Designing an antibody Fv against CutA

The target was the bacterial divalent-cation tolerance protein CutA: MKSSEKLCWVYMTAGSLEEAKNIGQKLVEQNLAACVNLLENMTSIYKWEDKLEEGQEVVMIAKTRKTLMPKLIEVVKSHHGYDCPCILELPIQGGNPDFLKWILGETDVKYNPPI

The starting Fv, with VH and VL each numbered sequentially, was: VH: EVQLVQSGAEVKKPGASVKVSCKASGYSFTRYKMYWVRQAPGQGLEWIGEIRTRSGETNFNEKFKSRATLTVDTSTSTAYLELSSLRSEDTAVYYCARRIFLDYWGQGTLVTVSS VL: DIQMTQSPSSLSASVGDRVTITCKASQNIYSFLAWFQQKPGKAPKGLIYSAKYLLSGVPSRFSGSGSGTDFTLTISSLQPEDFATYYCQQNDDGRFTFGQGTKVEIK

Predicted structure:
């Protein structure tokens, strides 16, 4: 598989469903992801100022090309309310060939964005 | 409960500087950016800029970039806007806000610039 | 910079009327437009994000539509509490640009 055809999941989190929908829609509309799955009711556990804390978040999973990751990260960071948003690349090693081809087709950059 | 409590009203002379504080409570301060918006009397809303609360990295409306400074003190969960070289047209209510859709707002700080 | 132009700048309407406010962007902003409501002496309140989705707690009489450069906010049956100033705001470029506002007054 050509390096331009390497695919990945992008694991992200958002502070609310509204934020997750906004970012997910931006990624799909700009062809930076083929789709974005949103999973509500995620409980995060972390430490802050030496206290164990618990919060509610939304999980976001995008499917895209590895070559689009720098732009995807830039877009998510600028549209995210978090100071340091979780944006993690997970390689796709394989899967249903028809679905993998669909991801490639939806992320094929055919239009130069307006400047 | 998320709260953003701003410092009290200020009266300044042209050429002076003002520093408005925004104290956050009810959430992990360093997880979210802080946004600043102002509104002159009888006028619309004007975005000033944003700051990443952990790194201190800022993004400004070009109109304010030369005169505005955004800072944070993570030990007190407080964000600051400093605006220098004040003019009468800087008379406005200054707001801090937390989320990308500006859903969590401070109560506003009136800054009056008059000779 | 992206310019946001609202129309009308003000309107008068009666309770129960259908009200439509428009917002035009100077360039394609896709669907990255929010609507805000502001009452005198209060901070603005978010209504709609991504052109069409209602924020939590916003009544279903509010709706938004549009993409690209042309957007509308509709109030299907105006209520007494809806007399306020409404602002659109783009957030496509990581910078916020507000429209000039539309004041909705009682007729």
């Amino acid at each position: 598989m050509k390096s331009s055809e390497k695919l990945c999941w992008v694991y992200m989190t958002a502070g609310s469903l509204e934020e997750a929908k906004n970012i997910g829609q931006k990624l799909v509309e700009q062809n930076l992801a083929a789709c974005v799955n949103l999973l509500e009711n995620m409980t995060s556990i972390y430490k802050w100022e030496d206290k164990l804390e618990e919060g509610q978040e939304v999980v976001m999973i995008a499917k895209t090309r590895k070559t689009l990751m720098p732009k995807l990260i830039e877009v998510v960071k600028s549209h995210h309310g978090y100071d340091c948003p979780c944006i993690l690349e997970l390689p796709i090693q394989g899967g249903n060939p028809d679905f993998l081809k669909w991801i490639l087709g939806e992320t094929d950059v055919k239009y130069n964005p307006p400047i | 409960e998320v709260q953003l409590v701003q410092s009290g009203a200020e009266v300044k002379k042209p050429g002076a500087s003002v520093k408005v504080s925004c104290k956050a409570s009810g959430y992990s301060f360093t997880r979210y950016k802080m946004y600043w918006v102002r509104q002159a009397p009888g006028q619309g809303l004007e975005w000033i800029g944003e700051i990443r609360t952990r790194s201190g990295e800022t993004n400004f409306n070009e109109k304010f970039k030369s005169r505005a400074t955004l800072t944070v003190d993570t030990s007190t969960s407080t964000a600051y806007l400093e605006l220098s070289s004040l003019r009468s047209e800087d008379t406005a209510v200054y707001y801090c806000a937390r989320r990308i859709f500006l859903d969590y707002w401070g109560q506003g700080t009136l800054v009056t610039v008059s000779s | 910079d992206i310019q946001m132009t609202q129309s009308p700048s003000s309107l008068s309407a009666s309770v129960g009327d259908r009200v439509t406010i428009t917002c035009k962007a100077s360039q394609n902003i896709y669907s990255f437009l929010a609507w805000f409501q502001q009452k005198p002496g209060k901070a603005p309140k978010g209504l709609i994000y991504s052109a069409k989705y209602l924020l939590s707690g916003v009544p279903s009489r509010f709706s938004g539509s549009g993409s690209g450069t042309d957007f509308t906010l509709t109030i299907s049956s105006l209520q007494p509490e809806d007399f306020a100033t409404y602002y659109c705001q783009q957030n496509d470029d990581g910078r916020f640009t507000f429209g000039q506002g539309t004041k909705v007054e009682i007729k």

Every structure and effect on binding described here is a computed prediction, at best a reasonable guess, and none was measured.

1. The first round tried VL Lys52→Arg, and predicted affinity hardly moved. The lysine had no stable contact with the target, and the arginine only grazed CutA Gln25. Exchanging one positive side chain for another at this margin apparently mattered little, so the starting Fv remained the working design.

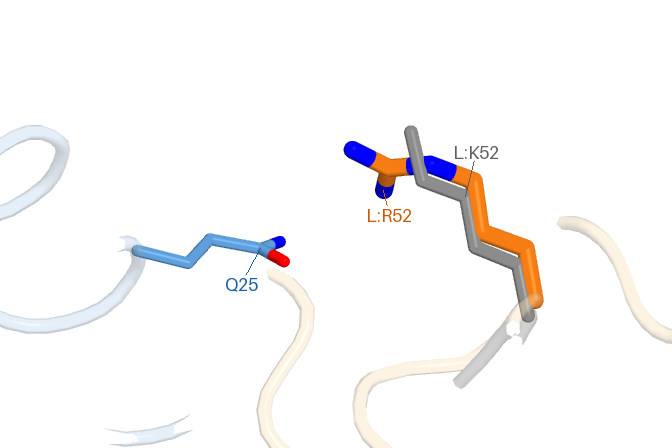
VL Lys52→Arg beside CutA Gln25, with the old side chain in gray, the new one in orange and the target in blue. Throughout, dashed lines are the polar contacts of just the one model drawn; the text counts only contacts that most of the models share.

2. VL Asn91→Asp brought a predicted gain. The aspartate kept the backbone hydrogen bond to CutA His79 and added a salt bridge and a backbone hydrogen bond to CutA Lys26, both of which neighboring VL Asp92 gave up. VL Phe32 also gained contact with CutA Glu29 and Gln30. Position 91 may have been the better place for a negative charge to meet that lysine, and Asp91 entered the working design.

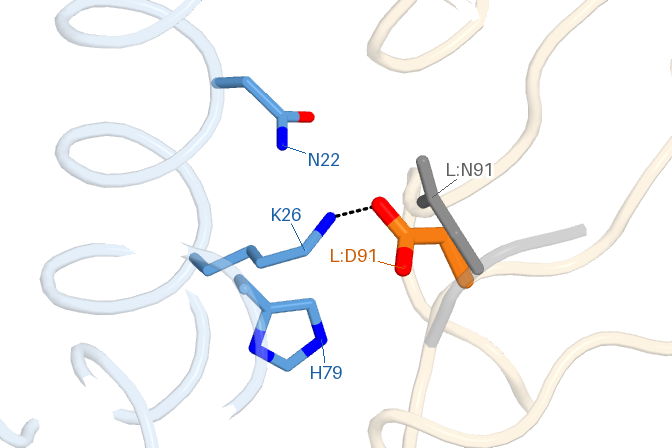
VL Asn91→Asp with CutA Asn22, Lys26 and His79.

3. With VH Phe101→Val, predicted affinity decreased. The ring had rested against CutA Asn22, whereas the shorter valine found no lasting partner, and VL Asp91 lost its backbone hydrogen bond to CutA Lys26. In this setting, nothing seemed to make up for those losses, and the substitution was set aside.

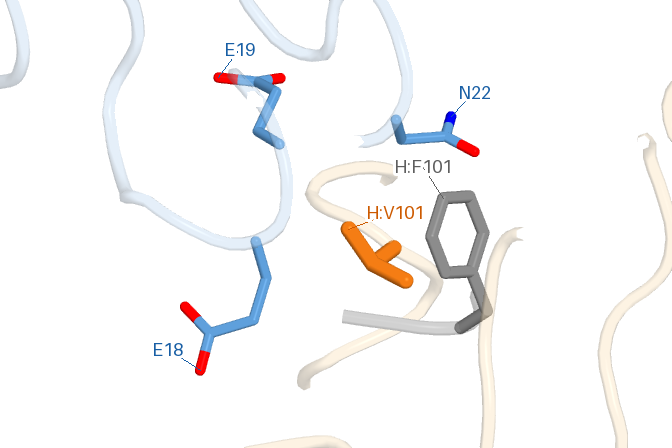
VH Phe101→Val with CutA Glu18, Glu19 and Asn22.

4. Next came VL Ser50→Arg, and with it a large predicted loss. The serine had formed a hydrogen bond to CutA Asn22. The arginine variant could not be placed reliably on the target, so its contacts were unknown. A long, charged side chain may not have fitted where a small hydroxyl did. Ser50 stayed.

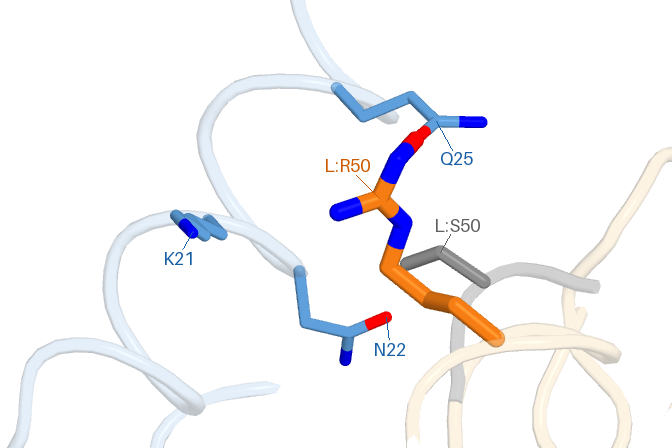
VL Ser50→Arg with CutA Lys21, Asn22 and Gln25.

5. VH Arg52→Gln lowered predicted affinity. The arginine had hydrogen-bonded to the backbone of CutA Lys77 and Asp83, although it lay near the positive charge of that lysine. Glutamine removed the like-charge pairing but only brushed Asp83, and VH Lys33 lost contacts with CutA Ser78 and Gly81. The lost bonds presumably outweighed any relief from repulsion, and the working design was unchanged.

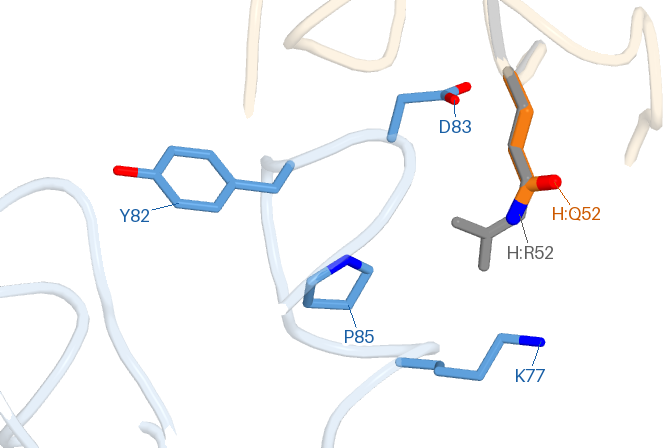
VH Arg52→Gln with CutA Lys77, Tyr82, Asp83 and Pro85.

6. This round combined VH Thr30→Arg, VH Asp103→Phe and VL Asp91→Gln, and predicted affinity fell sharply. At VH 30, hydrogen bonds to CutA Trp48 and Glu49 gave way to simple packing against Trp48. Neither residue at VH 103 engaged the target consistently. VL Gln91 kept the backbone bond to CutA His79, but the salt bridge to CutA Lys26 passed back to VL Asp92. The lost polar contacts were plausible causes, though no single substitution could be blamed. All three were dropped.

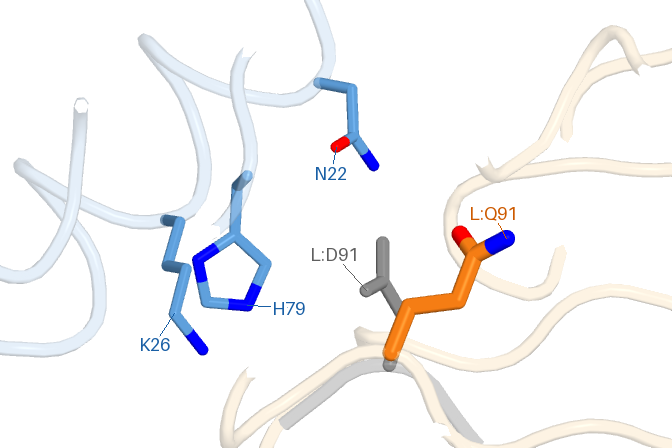
VL Asp91→Gln with CutA Asn22, Lys26 and His79.

7. Together, VH Ser28→Thr, VH Arg52→Gly and VH Phe101→Val produced a predicted gain. Where the serine had only skimmed CutA Trp48 and Glu53, threonine lay against both and hydrogen-bonded to Glu53. Gly52 shed the arginine's hydrogen bonds and its charge near CutA Lys77, while VH Ser55 gained backbone and side-chain bonds to CutA Asp83, perhaps because the loop had more room. Val101 again had no stable contact. Since valine alone had been a predicted loss, the benefit probably came from the other substitutions or from the combination. All three joined the working design.

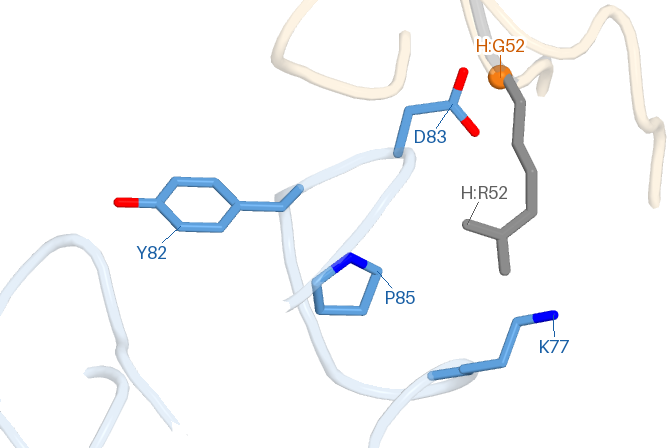
VH Arg52→Gly with CutA Lys77, Tyr82, Asp83 and Pro85.

8. VH Thr28→Val left predicted affinity about level. Valine, similar in shape but lacking the hydroxyl, still sat against CutA Trp48 and Glu53 and lost only the hydrogen bond to Glu53. This suggested that shape counted for more here than that bond. Thr28 was retained.

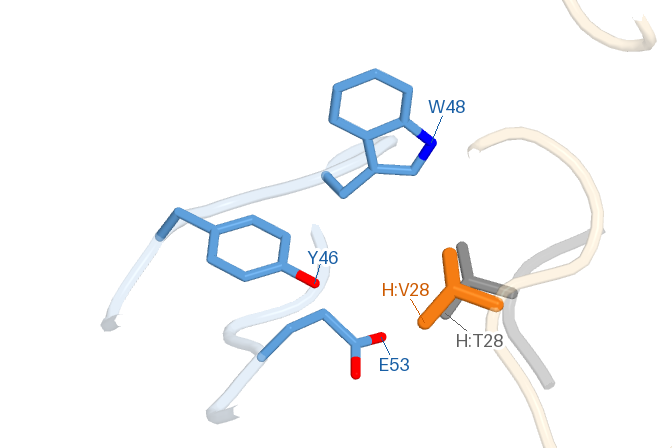
VH Thr28→Val with CutA Tyr46, Trp48 and Glu53.

9. A predicted loss followed VL Tyr30→Thr. The tyrosine had lain across the helical CutA residues Glu29 and Gln30, while threonine scarcely reached Glu29, and VL Phe32 lost its own contact with that glutamate. Threonine was probably too short to cover this surface, and new contacts elsewhere did not compensate. The working design kept its tyrosine.

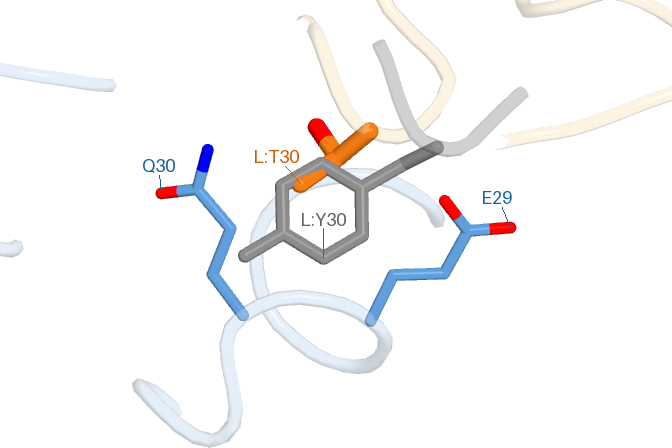
VL Tyr30→Thr with CutA Glu29 and Gln30.

10. After VH Ile100→Gly, predicted affinity increased. The isoleucine had held no steady contact in the working design, and glycine came only lightly against CutA Glu19 and Gly81. Elsewhere, VH Thr30, Tyr32 and Lys33 gained packing against CutA Trp48, Gly81 and Asp83 respectively, though a few other contacts lapsed. Removing bulk, or freeing the backbone, may have let the VH loops settle more closely. Gly100 was carried forward.

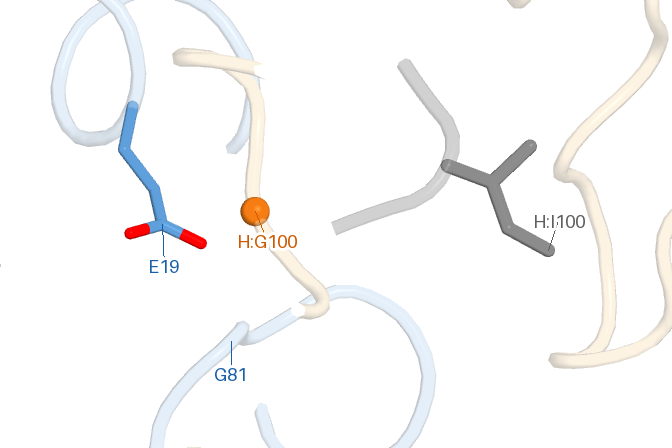
VH Ile100→Gly with CutA Glu19 and Gly81, the earlier binder superimposed on the new pose.

11. VL Asp92→Tyr made no appreciable difference to predicted affinity. The aspartate had touched CutA Ile115, while the tyrosine made only glancing contact with CutA Gln30 and His79. Neither seemed to contribute much, and the substitution was not adopted.

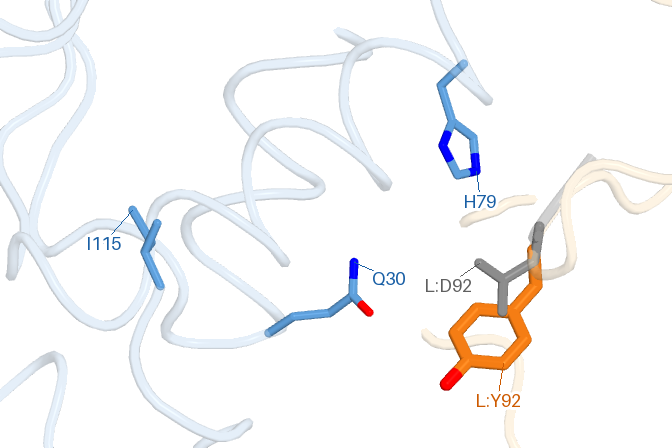
VL Asp92→Tyr with CutA Gln30, His79 and Ile115.

12. For VL Tyr30→Leu, the prediction was essentially unchanged. Leucine kept the contact with CutA Glu29 and exchanged those with Gln30 and Ile115 for one with Pro114. Set beside the threonine result, this suggested that a sufficiently large hydrophobic side chain could serve without a ring. Tyr30 remained.

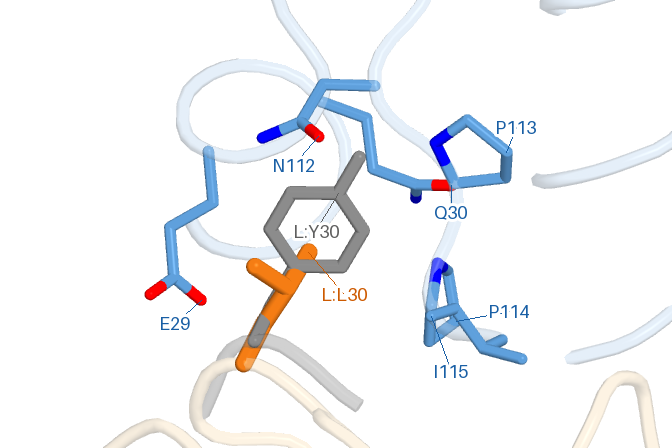
VL Tyr30→Leu with CutA Glu29, Gln30 and Asn112 through Ile115.

13. VH Thr53→Asn gave neither a predicted gain nor a loss. Both residues hydrogen-bonded to CutA Asp83 through their backbone, which probably explained why the side chain could be exchanged. The working design stayed as it was.

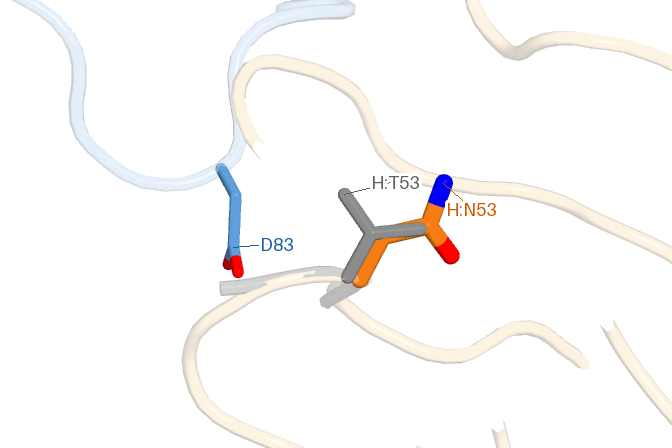
VH Thr53→Asn with CutA Asp83.

14. With VL Asp93→Ser, predicted affinity held steady. Both side chains lay at the fringe of CutA Ser78 and His79, and serine lost only a faint contact with CutA Ile115. The charge appeared dispensable, but without a gain, Asp93 stayed.

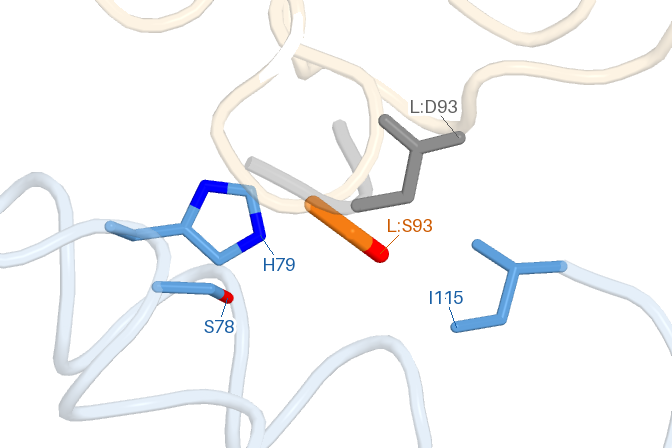
VL Asp93→Ser with CutA Ser78, His79 and Ile115.

15. VL Tyr30→Phe came out about even in predicted affinity. The ring still covered CutA Glu29 and Gln30, and it met Asn112 and Pro114 in the target's tail instead of Ile115. The tyrosine hydroxyl therefore seemed unimportant, and the substitution was not taken up.

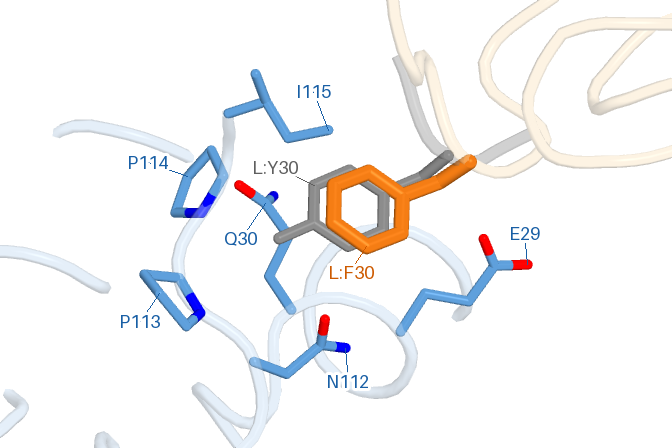
VL Tyr30→Phe with CutA Glu29, Gln30 and Asn112 through Ile115.

16. VH Gly100→Pro resulted in a predicted loss. Proline made fuller contact with CutA Glu19, but VH Arg99 lost its hydrogen bond to the backbone of CutA Ser78, and VH Val101 and Thr30 lost packing against CutA Glu18 and Trp48 respectively. Like isoleucine, proline is bulkier and more constrained than glycine, and it may have kept its neighbors from settling. Gly100 stayed.

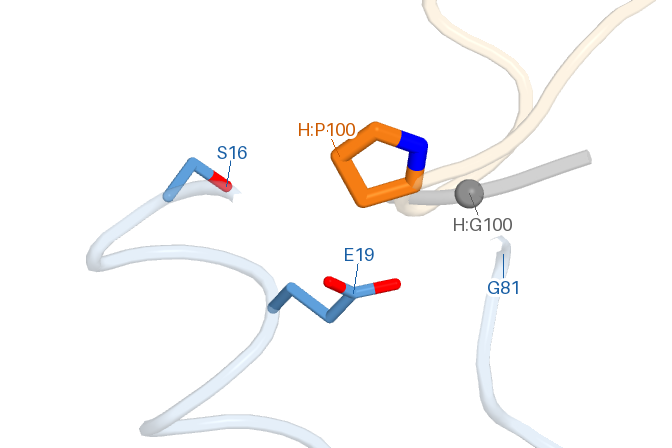
VH Gly100→Pro with CutA Ser16, Glu19 and Gly81.

The best design was the one from round 10, carrying VH Thr28, Gly52, Gly100 and Val101 together with VL Asp91. It showed a large predicted gain over the start, and its interface was modelled with confidence.

Its sequence was: VH: EVQLVQSGAEVKKPGASVKVSCKASGYTFTRYKMYWVRQAPGQGLEWIGEIGTRSGETNFNEKFKSRATLTVDTSTSTAYLELSSLRSEDTAVYYCARRGVLDYWGQGTLVTVSS VL: DIQMTQSPSSLSASVGDRVTITCKASQNIYSFLAWFQQKPGKAPKGLIYSAKYLLSGVPSRFSGSGSGTDFTLTISSLQPEDFATYYCQQDDDGRFTFGQGTKVEIK

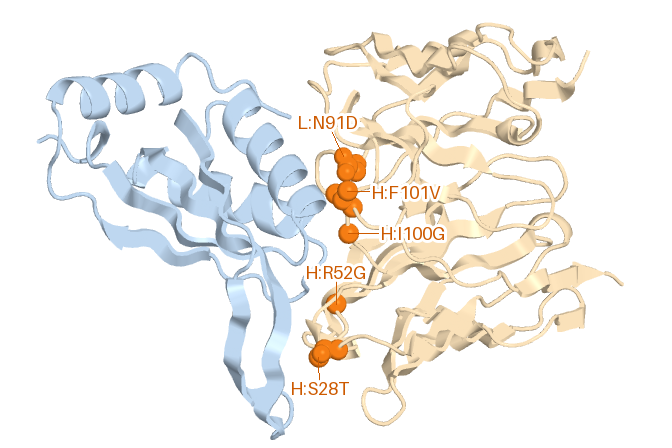
The final complex, with CutA in pale blue, the Fv in pale orange and the side chains that differ from the start as orange spheres.

What did CutA want from a binder? On the VH side, the predictions favored a small branched residue at 28, threonine or valine, against CutA Trp48 and Glu53. VH Thr30 supplied hydrogen bonds nearby, and VH Arg31, never varied, lay among the target's aromatic rings and formed a salt bridge with CutA Glu57. VH Lys33 and Arg99 bonded to the target's backbone between Lys77 and Gly81, while VH 53 to 55 held CutA Asp83, largely through backbone bonds. Glycine was preferred at VH 100. VH Gly52 and Val101 were favored only as part of a combination with Thr28.

On the VL side, the predictions favored a sizeable side chain at 30, whether tyrosine, phenylalanine or leucine, over CutA Glu29, and the small serine at 50 facing CutA Asn22. They also favored aspartate at 91, beside CutA His79, although its salt bridge to CutA Lys26 did not persist in the final model. VL 52, 92 and 93 tolerated the changes tried.

The predictions argued against arginine at VL 50, a short side chain at VL 30, glutamine at VH 52, isoleucine or proline at VH 100, and valine at VH 101 on its own. They also disfavored the combination of VH Arg30, VH Phe103 and VL Gln91.